The target is a TetR family transcriptional regulator.

Target sequence: MKALIDEQLNEALQRVRSPEHGSTARDLVDTVAEGTPEAIMAWLRRTSDNWPAIRPIIRIGRDASVVDPDLPDLVERWLEEAISDIEDGLTAAGRLAPHQRHFRGVLAMSQLDYVAQHWDHADWKLDREQMLEELGASWVRLLT

Starting nanobody (numbered sequentially, not by an antibody scheme): EVQLVESGGGLVQAGGSLRLSCVASGITVEDALLAWYRQPPGNERDWVATIFLDLLAYADSVKGRFTVSRDNAKNTLYLQMNSLEPEDTATYYCWDNKYNIWGQGTLVTVSS

This is the structural model for those sequences.
């Protein structure tokens, strides 16, 4: 019992406490500021592992917004924070013209949101890795 | 630095209850999109529940038995687990969406 518990804890900690996950206060900002295809792909892979946790809460928030006007602000706030993080990363890197940065974030997040919301039931004739490569290539084009 | 620390796991009889805690630092739980996951022995990590502001979502396997909540004054996320079954045996983790940070996990063992 004790040795099995210790082994499982160690394995879990190794999986979730990677250096690129654990220590920064603004992971998306830093990813975009670095701006390499490798950084962007790594971020998208890590994020996609957690789409099962995000998809249901976003669906609930969007469905509820039909009958409660306060709830559209919650999902929109979440998206706006990510868009602002992308804009901040582009600004820190001095990349793209200032007037492009926010809208490039809008485009990047719209792609991510749509794919994440539909991936669990869509048949887009791609496997997960192929989909991430396409999404990643689009993000590289938008943000570099 | 963002850090999440789970506690409250232990051994419990089937039908029993436990409350898990996840203390956060470096983020404000009131504003965060946070989730509980679990990893059964020898299996993949499974999503359990998500909280974001006033929105709550649960996996079908735990609906009606588990409740996620938070205490903003203590900057702490909770998972109340009732009517526990042996299939709930797992290491439970809290997770933060913005920084993709995991806690170290806390083991829950449900004996029949």
């Amino acid at each position: 019992m004790k040795a099995l518990i210790d082994e499982q804890l160690n394995e879990a900690l190794q999986r979730v406490r990677s250096p690129e996950h654990g220590s920064t206060a603004r992971d998306l900002v830093d990813t975009v500021a670095e701006g390499t295809p490798e950084a962007i792909m790594a971020w998208l892979r890590r994020t996609s592992d957690n789409w099962p946790a995000i998809r249901p809460i976003i669906r609930i928030g969007r469905d509820a917004s039909v009958v409660d006007p306060d709830l559209p602000d919650l999902v929109e706030r979440w998206l706006e924070e990510a868009i602002s993080d992308i804009e901040d990363g582009l600004t820190a890197a001095g990349r793209l013209a200032p007037h492009q940065r926010h809208f490039r974030g809008v485009l990047a997040m719209s792609q991510l949101d749509y794919v994440a919301q539909h991936w669990d039931h869509a048949d887009w004739k791609l496997d997960r890795e192929q989909m991430l490569e396409e999404l990643g290539a689009s993000w590289v084009r938008l943000l570099t | 630095e963002v850090q999440l620390v789970e506690s409250g796991g232990g051994l419990v009889q089937a039908g029993g209850s436990l409350r898990l805690s996840c203390v956060a630092s470096g983020i404000t739980v009131e504003d965060a999109l946070l989730a509980w996951y679990r990893q059964p022995p020898g299996n993949e990590r499974d999503w359990v529940a998500t909280i974001f502001l006033d929105l709550l979502a649960y996996a079908d396997s735990v609906k009606g038995r588990f409740t996620v909540s938070r205490d903003n004054a203590k900057n702490t996320l909770y998972l109340q687990m009732n009517s526990l079954e042996p299939e709930d045996t797992a290491t439970y983790y809290c997770w933060d969406n913005k920084y993709n940070i995991w806690g170290q996990g806390t083991l829950v063992t449900v004996s029949s």

The structures here are computed rather than measured, so read every effect on binding as a prediction.

True or false: Trp95Tyr, in the nanobody's CDR3, is predicted to favor binding.

Result: False; predicted binding is far worse. Trp95 rests against the target's Asn50 and Ile54, and with tyrosine there the nanobody has no reliable placement on the target. Tyrosine is also aromatic, but its smaller ring probably cannot cover the same surface.

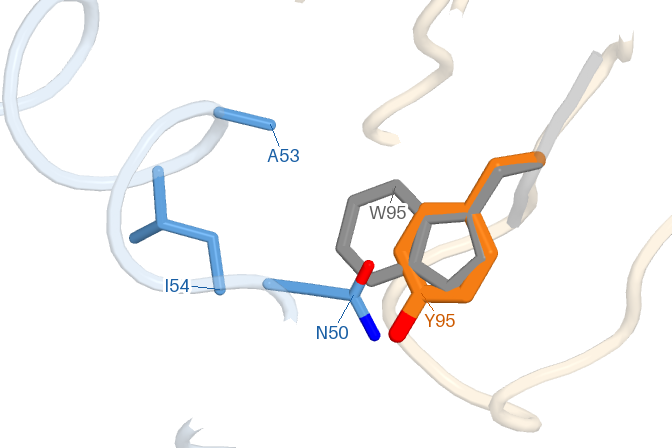
Trp95Tyr laid onto the earlier pose, with the old side chain in gray, the new one in orange and target residues Asn50, Ala53 and Ile54 in blue. The close-ups each come from a single predicted structure, whose polar contacts are dashed; the text goes by what most predictions agree on, which may be fewer bonds.

Would you keep or drop Leu33Arg, in CDR1?

Result: Drop it; modeled binding suffers badly. Leu33 lies against the target's Trp78, while the arginine variant finds no dependable binding position. A long, charged side chain is likely hard to accommodate on this hydrophobic patch.

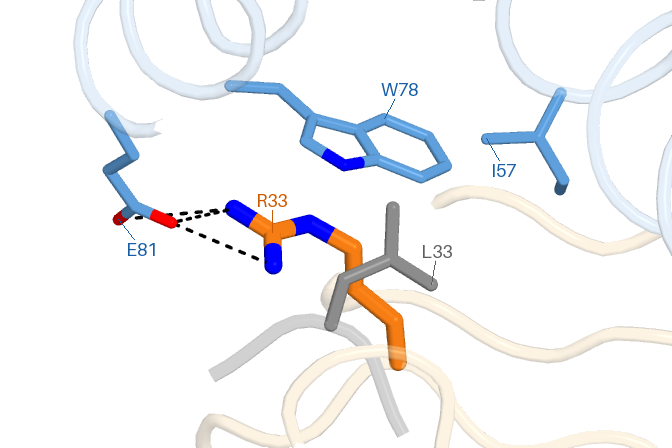
Leu33Arg beside target residues Ile57, Trp78 and Glu81.

Would combining Leu33Phe, Thr50Tyr and Tyr99Glu, one in each CDR, make predicted binding better or worse?

Result: Much worse. Originally, Leu33 touches the target's Trp78, Thr50 hydrogen-bonds to its Ala53 backbone and packs against its Ile57, and Tyr99 meets its Ala25. The variant yields no trustworthy complex. Crowding at position 50 or the new charge at 99 could be responsible, but this variant cannot separate the mutations.

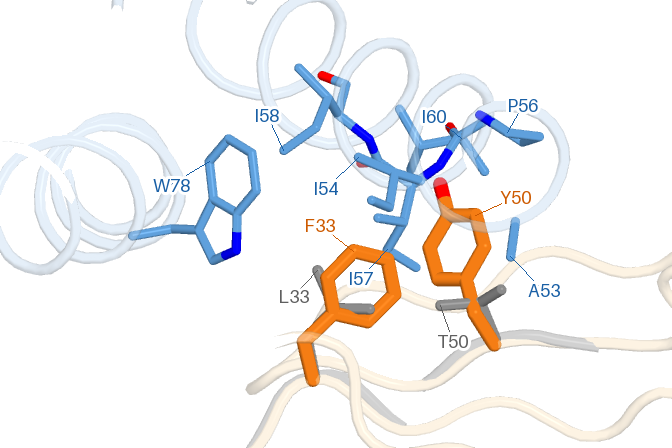
Leu33Phe and Thr50Tyr laid onto the earlier pose, near target residues Ala53, Ile54, Ile57 and Trp78.

True or false: Phe52Tyr, in CDR2, improves on the starting design in the model.

Result: True, and this becomes the best design so far. Both rings pack against the target's Trp78, but the nanobody shifts and its Ile101 reaches the target's Ala25. Tyrosine keeps the aromatic contact and adds a hydroxyl, though no new hydrogen bond appears to explain the gain.

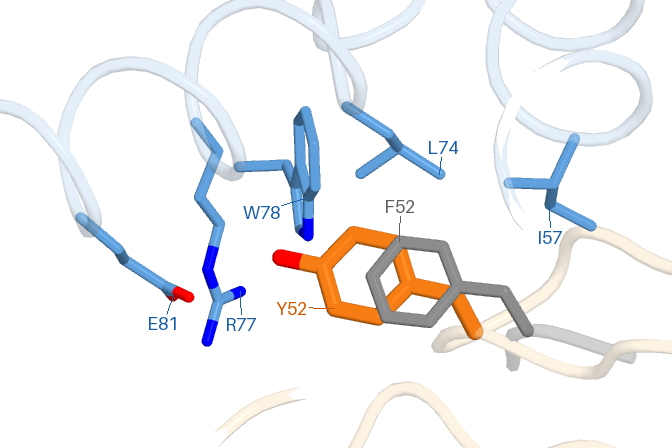
Phe52Tyr among target residues Leu74, Arg77, Trp78 and Glu81.

Is Leu33Phe, by itself, one to keep or drop?

Result: Either way; predicted binding barely moves, so Leu33 stays. Where leucine touches only the target's Trp78, phenylalanine also reaches Ile54 and Ile57, with a shift in pose. The patch seems to accept a larger hydrophobic residue, although the extra contact brings no clear benefit.

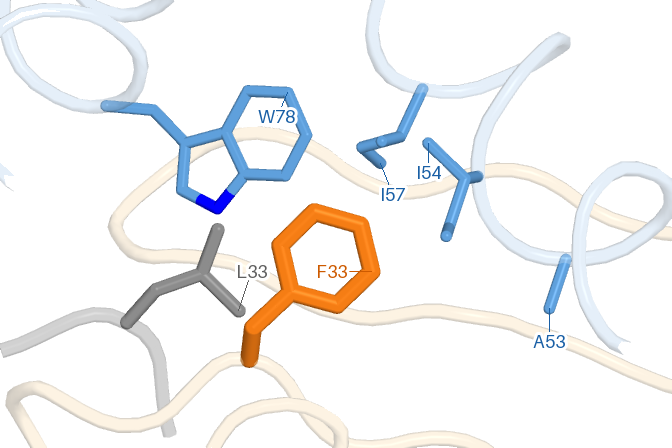
Leu33Phe with target residues Ala53, Ile54, Ile57 and Trp78.

Would Trp95Asn be expected to help or hurt binding?

Result: It hurts a great deal. Asparagine only grazes the target's Asn50 and no longer reaches Ile54. As the nanobody moves, its Tyr37 swaps a hydrogen bond to Asn50 for one to the Ala53 backbone, and its Asn97 bonds to Asn50 instead. In CDR2, Leu53 loses the target's Leu74 and Leu55 loses Gly61. Taken with the tyrosine variant, this suggests that tryptophan's broad ring helps seat the whole nanobody.

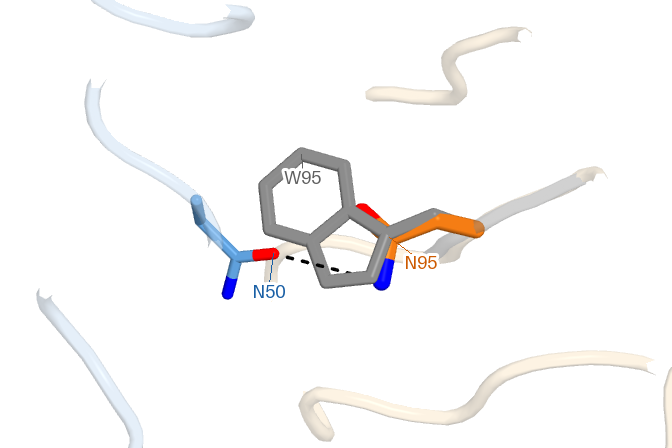
Trp95Asn near target residue Asn50, with the old binder laid onto the new pose.

True or false: Lys98Gly, in CDR3, is predicted to strengthen binding.

Result: False; predicted binding is weaker. Lys98 forms a salt bridge with the target's Asp85, whereas glycine merely brushes Ser23, Thr24 and Asp27. The pose changes, and although CDR2 picks up contacts with the target's Ala53, Ile57 and Ile60, the nanobody's Leu53 and Leu55 both leave Leu74, and Leu55 leaves Gly61. The charge pair probably helps hold the nanobody in place.

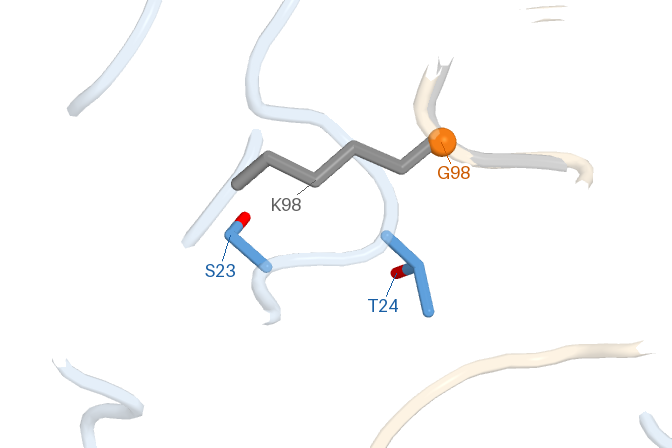
Lys98Gly near target residues Ser23 and Thr24, with the old binder laid onto the new pose.

Would you keep Leu53Pro, in CDR2, or let it go?

Result: Either way; modeled binding is about the same, and it is not carried forward. Leucine touches the target's Leu74 and Arg77, while proline keeps only Leu74. In the shifted pose the neighboring Tyr52 also meets Leu74, which may make up for the shorter side chain.

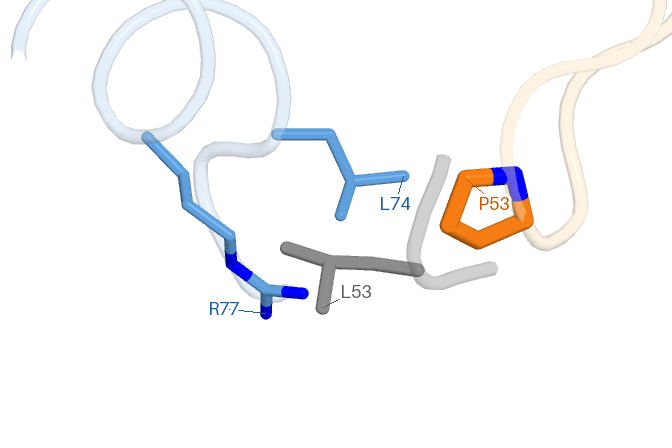
Leu53Pro next to target residues Leu74 and Arg77.

Would Tyr52Phe, Leu53Gln and Leu56Phe together, all in CDR2, make predicted binding better or worse?

Result: Neither, so the best design so far stands. The pose shifts, and Phe52 touches the target's Leu74 as well as Trp78. Gln53 keeps Leu74 but loses Arg77, and Phe56, like the leucine before it, only skims Ile57 and Ile60. Undoing the earlier tyrosine has no net cost in this company, though the individual effects could be canceling out.

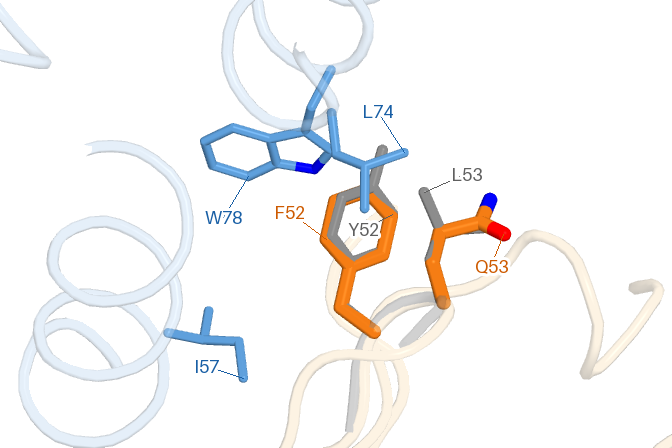
Tyr52Phe and Leu53Gln with target residues Ile57, Leu74 and Trp78, the old binder laid onto the new pose.

True or false: the model favors Leu53Met over the best design so far.

Result: True, and Met53 joins Tyr52 in the design. Methionine keeps leucine's contact with the target's Leu74 and gives up Arg77, while Tyr52 gains Leu74. Its flexible hydrophobic chain may fit more comfortably here. Proline produces much the same contacts without a gain, however, so contacts alone do not explain the difference.

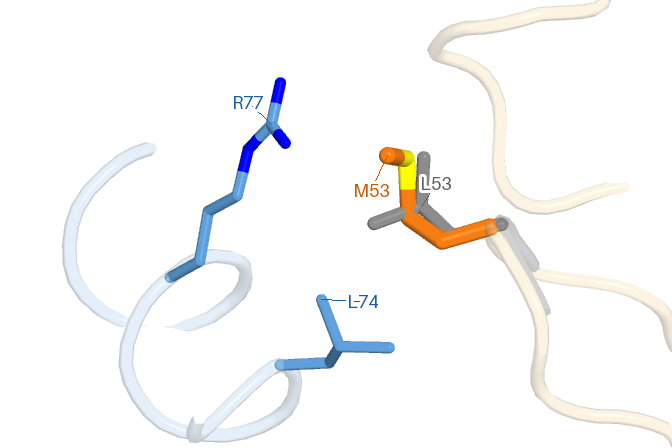
Leu53Met next to target residues Leu74 and Arg77.

Keep or drop: Tyr99Glu, in CDR3, on its own?

Result: Drop it; predicted binding falls sharply. At this stage Tyr99 lies against the target's Asp27. Glutamate loses that contact and, in an altered pose, makes only glancing contact with Arg15, Ala25 and Arg26, forming no salt bridge with either arginine. Losing the ring and bringing a negative charge near Asp27 may both contribute.

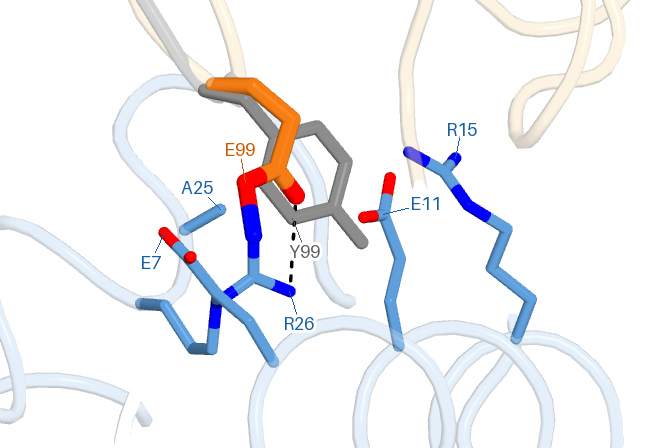
Tyr99Glu near target residues Arg15, Ala25 and Arg26, with the old binder laid onto the new pose.

Would Lys98Arg be expected to make this a better or a worse binder?

Result: Neither, and Lys98 stays. Arginine preserves the salt bridge to the target's Asp85 and adds packing against Glu81. The nanobody's Asn97 gains a hydrogen bond to the target's Trp78, while its Tyr99 comes away from Asp27. Given the glycine result, the positive charge seems to matter more than which residue supplies it.

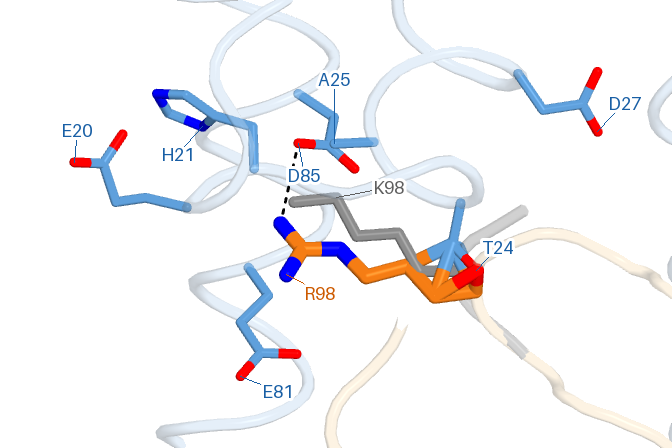
Lys98Arg with target residues including Asp27, Glu81 and Asp85.

True or false: Leu56Ile, in CDR2, raises predicted affinity.

Result: False; it is essentially unaffected, and the mutation is set aside. Both side chains make only faint contact with the target's Ile57 and Ile60, so their shape probably matters little. The nanobody's Leu33 and Asn97 pick up contact with the target's Ile54, to no clear advantage.

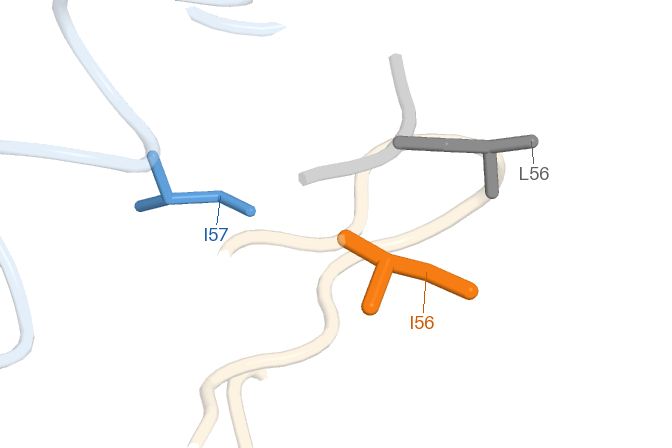
Leu56Ile beside target residue Ile57.

Would you keep a variant carrying Leu33Phe in CDR1 with Ile51Tyr and Tyr52Phe in CDR2?

Result: Drop it; modeled binding is much poorer. The pose shifts, yet Phe33 extends from the target's Trp78 to Ile54 and Ile57, and Phe52 retains Leu74 and Trp78. Ile51 only grazes Ile57, and Tyr51 has no consistent target contact. Since the other mutations are tolerated in earlier variants, a bulky Tyr51 disturbing CDR2 is a reasonable suspect, but it is not tested alone.

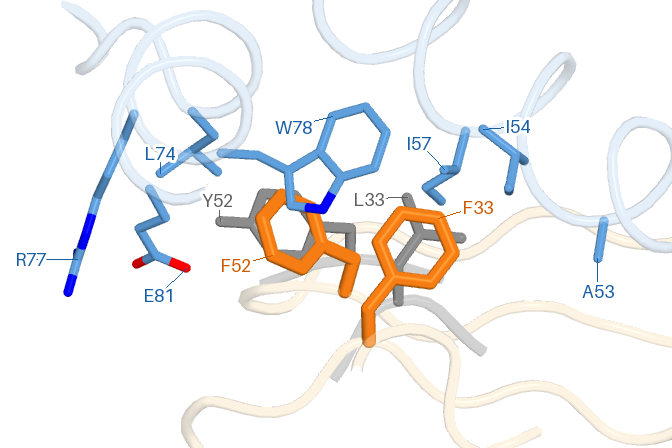
Tyr52Phe and Leu33Phe with target residues including Ile54, Ile57, Leu74 and Trp78.

Would Ile101Met, in CDR3, leave predicted binding better or worse?

Result: Neither, so Ile101 remains. Both residues lie against Ser23 and Thr24 in a loop of the target. Exchanging one medium-sized hydrophobic side chain for another apparently makes little difference there.

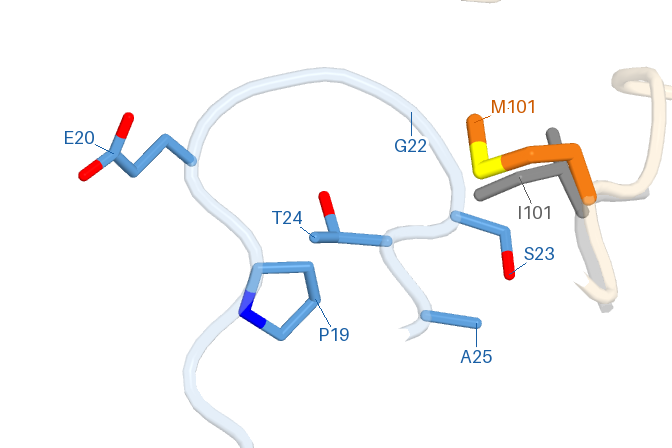
Ile101Met along the target loop containing Ser23, Thr24 and Ala25.

True or false: Leu55His, in CDR2, is expected to favor binding.

Result: False; it is strongly disfavored in the model. Leu55 nestles among the target's Ile57, Gly61 and Leu74, and the histidine variant has no convincing bound pose. Glycine's lack of a side chain likely leaves a nonpolar hollow that suits leucine better than a rigid, polar ring.

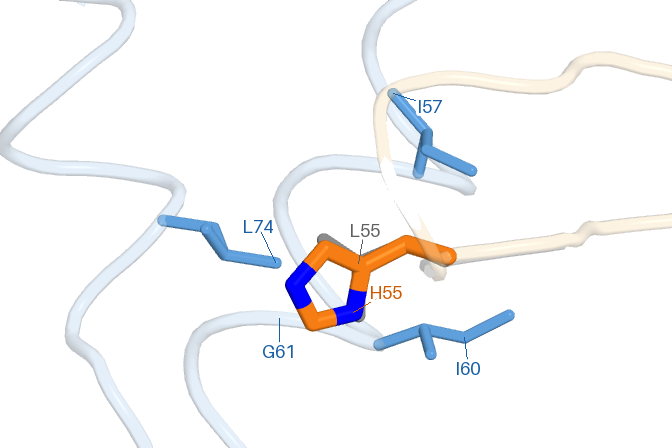
Leu55His laid onto the earlier pose, with target residues Ile57, Ile60, Gly61 and Leu74.

Keep or drop: Ala32Ser and Leu33Phe in CDR1, combined with Lys98Arg in CDR3?

Result: Keep it; predicted binding improves, and all three mutations are carried forward. Neither Ala32 nor Ser32 has a lasting target contact. Phe33 again adds the target's Ile54 and Ile57 to Trp78. Arg98 keeps the Asp85 salt bridge, packs against Glu81 and Arg26 despite the latter's like charge, and makes a backbone-to-backbone hydrogen bond with Asp27.

Elsewhere, new hydrogen bonds join the nanobody's Tyr52 to the target's Glu81, its Asn97 to Trp78, and its Val2 backbone to that of Ser23, while Tyr99 loses Asp27. Leu33Phe and Lys98Arg each make little difference alone, so the gain may come from their combination, from Ser32 acting indirectly, or both.

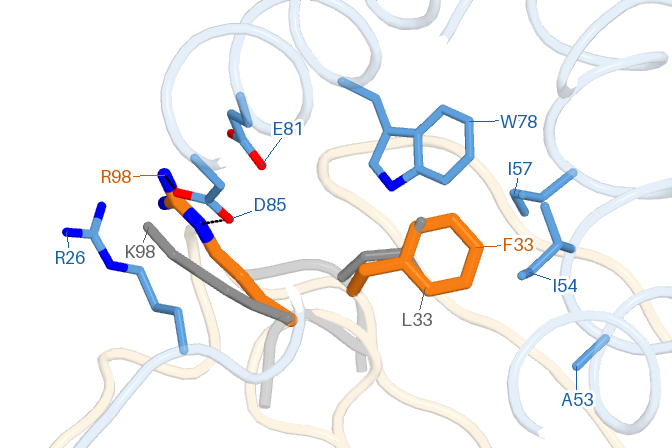
Lys98Arg and Leu33Phe with target residues including Arg26, Ile54, Ile57, Trp78, Glu81 and Asp85.

The best design overall carries Ala32Ser, Leu33Phe, Phe52Tyr, Leu53Met and Lys98Arg. It has a confidently modeled interface and is predicted to bind far better than the starting nanobody.

Final sequence: EVQLVESGGGLVQAGGSLRLSCVASGITVEDSFLAWYRQPPGNERDWVATIYMDLLAYADSVKGRFTVSRDNAKNTLYLQMNSLEPEDTATYYCWDNRYNIWGQGTLVTVSS

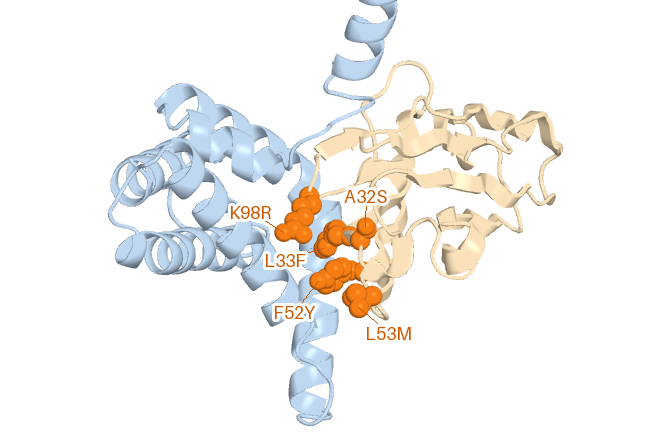
The final complex, with the target in pale blue, the nanobody in pale orange and side chains that differ from the start as orange spheres.

For this target, the predictions favor a binder that covers the hydrophobic helical surface formed by Ile54, Ile57, Leu74 and Trp78. On the nanobody, that means tryptophan at 95, leucine at 55, leucine or phenylalanine at 33, and an aromatic ring at 52, preferably tyrosine. Position 53 is forgiving, with methionine doing best, and positions 56 and 101 tolerate the hydrophobic swaps tried.

Around that core, the models favor a positive charge at 98 to pair with the target's Asp85, and tyrosine at 99 against its Ala25 and Arg26. The nanobody's Tyr37, Trp47 and Thr50 engage the stretch from the target's Asn50 to Ile57 in both the starting and final designs, though none is tested alone.

The predictions argue against shrinking Trp95, placing arginine at 33 or histidine at 55, removing the side chain at 98, or putting glutamate at 99. Tyrosine at 50 or 51 also deserves caution, although each appears only alongside other mutations.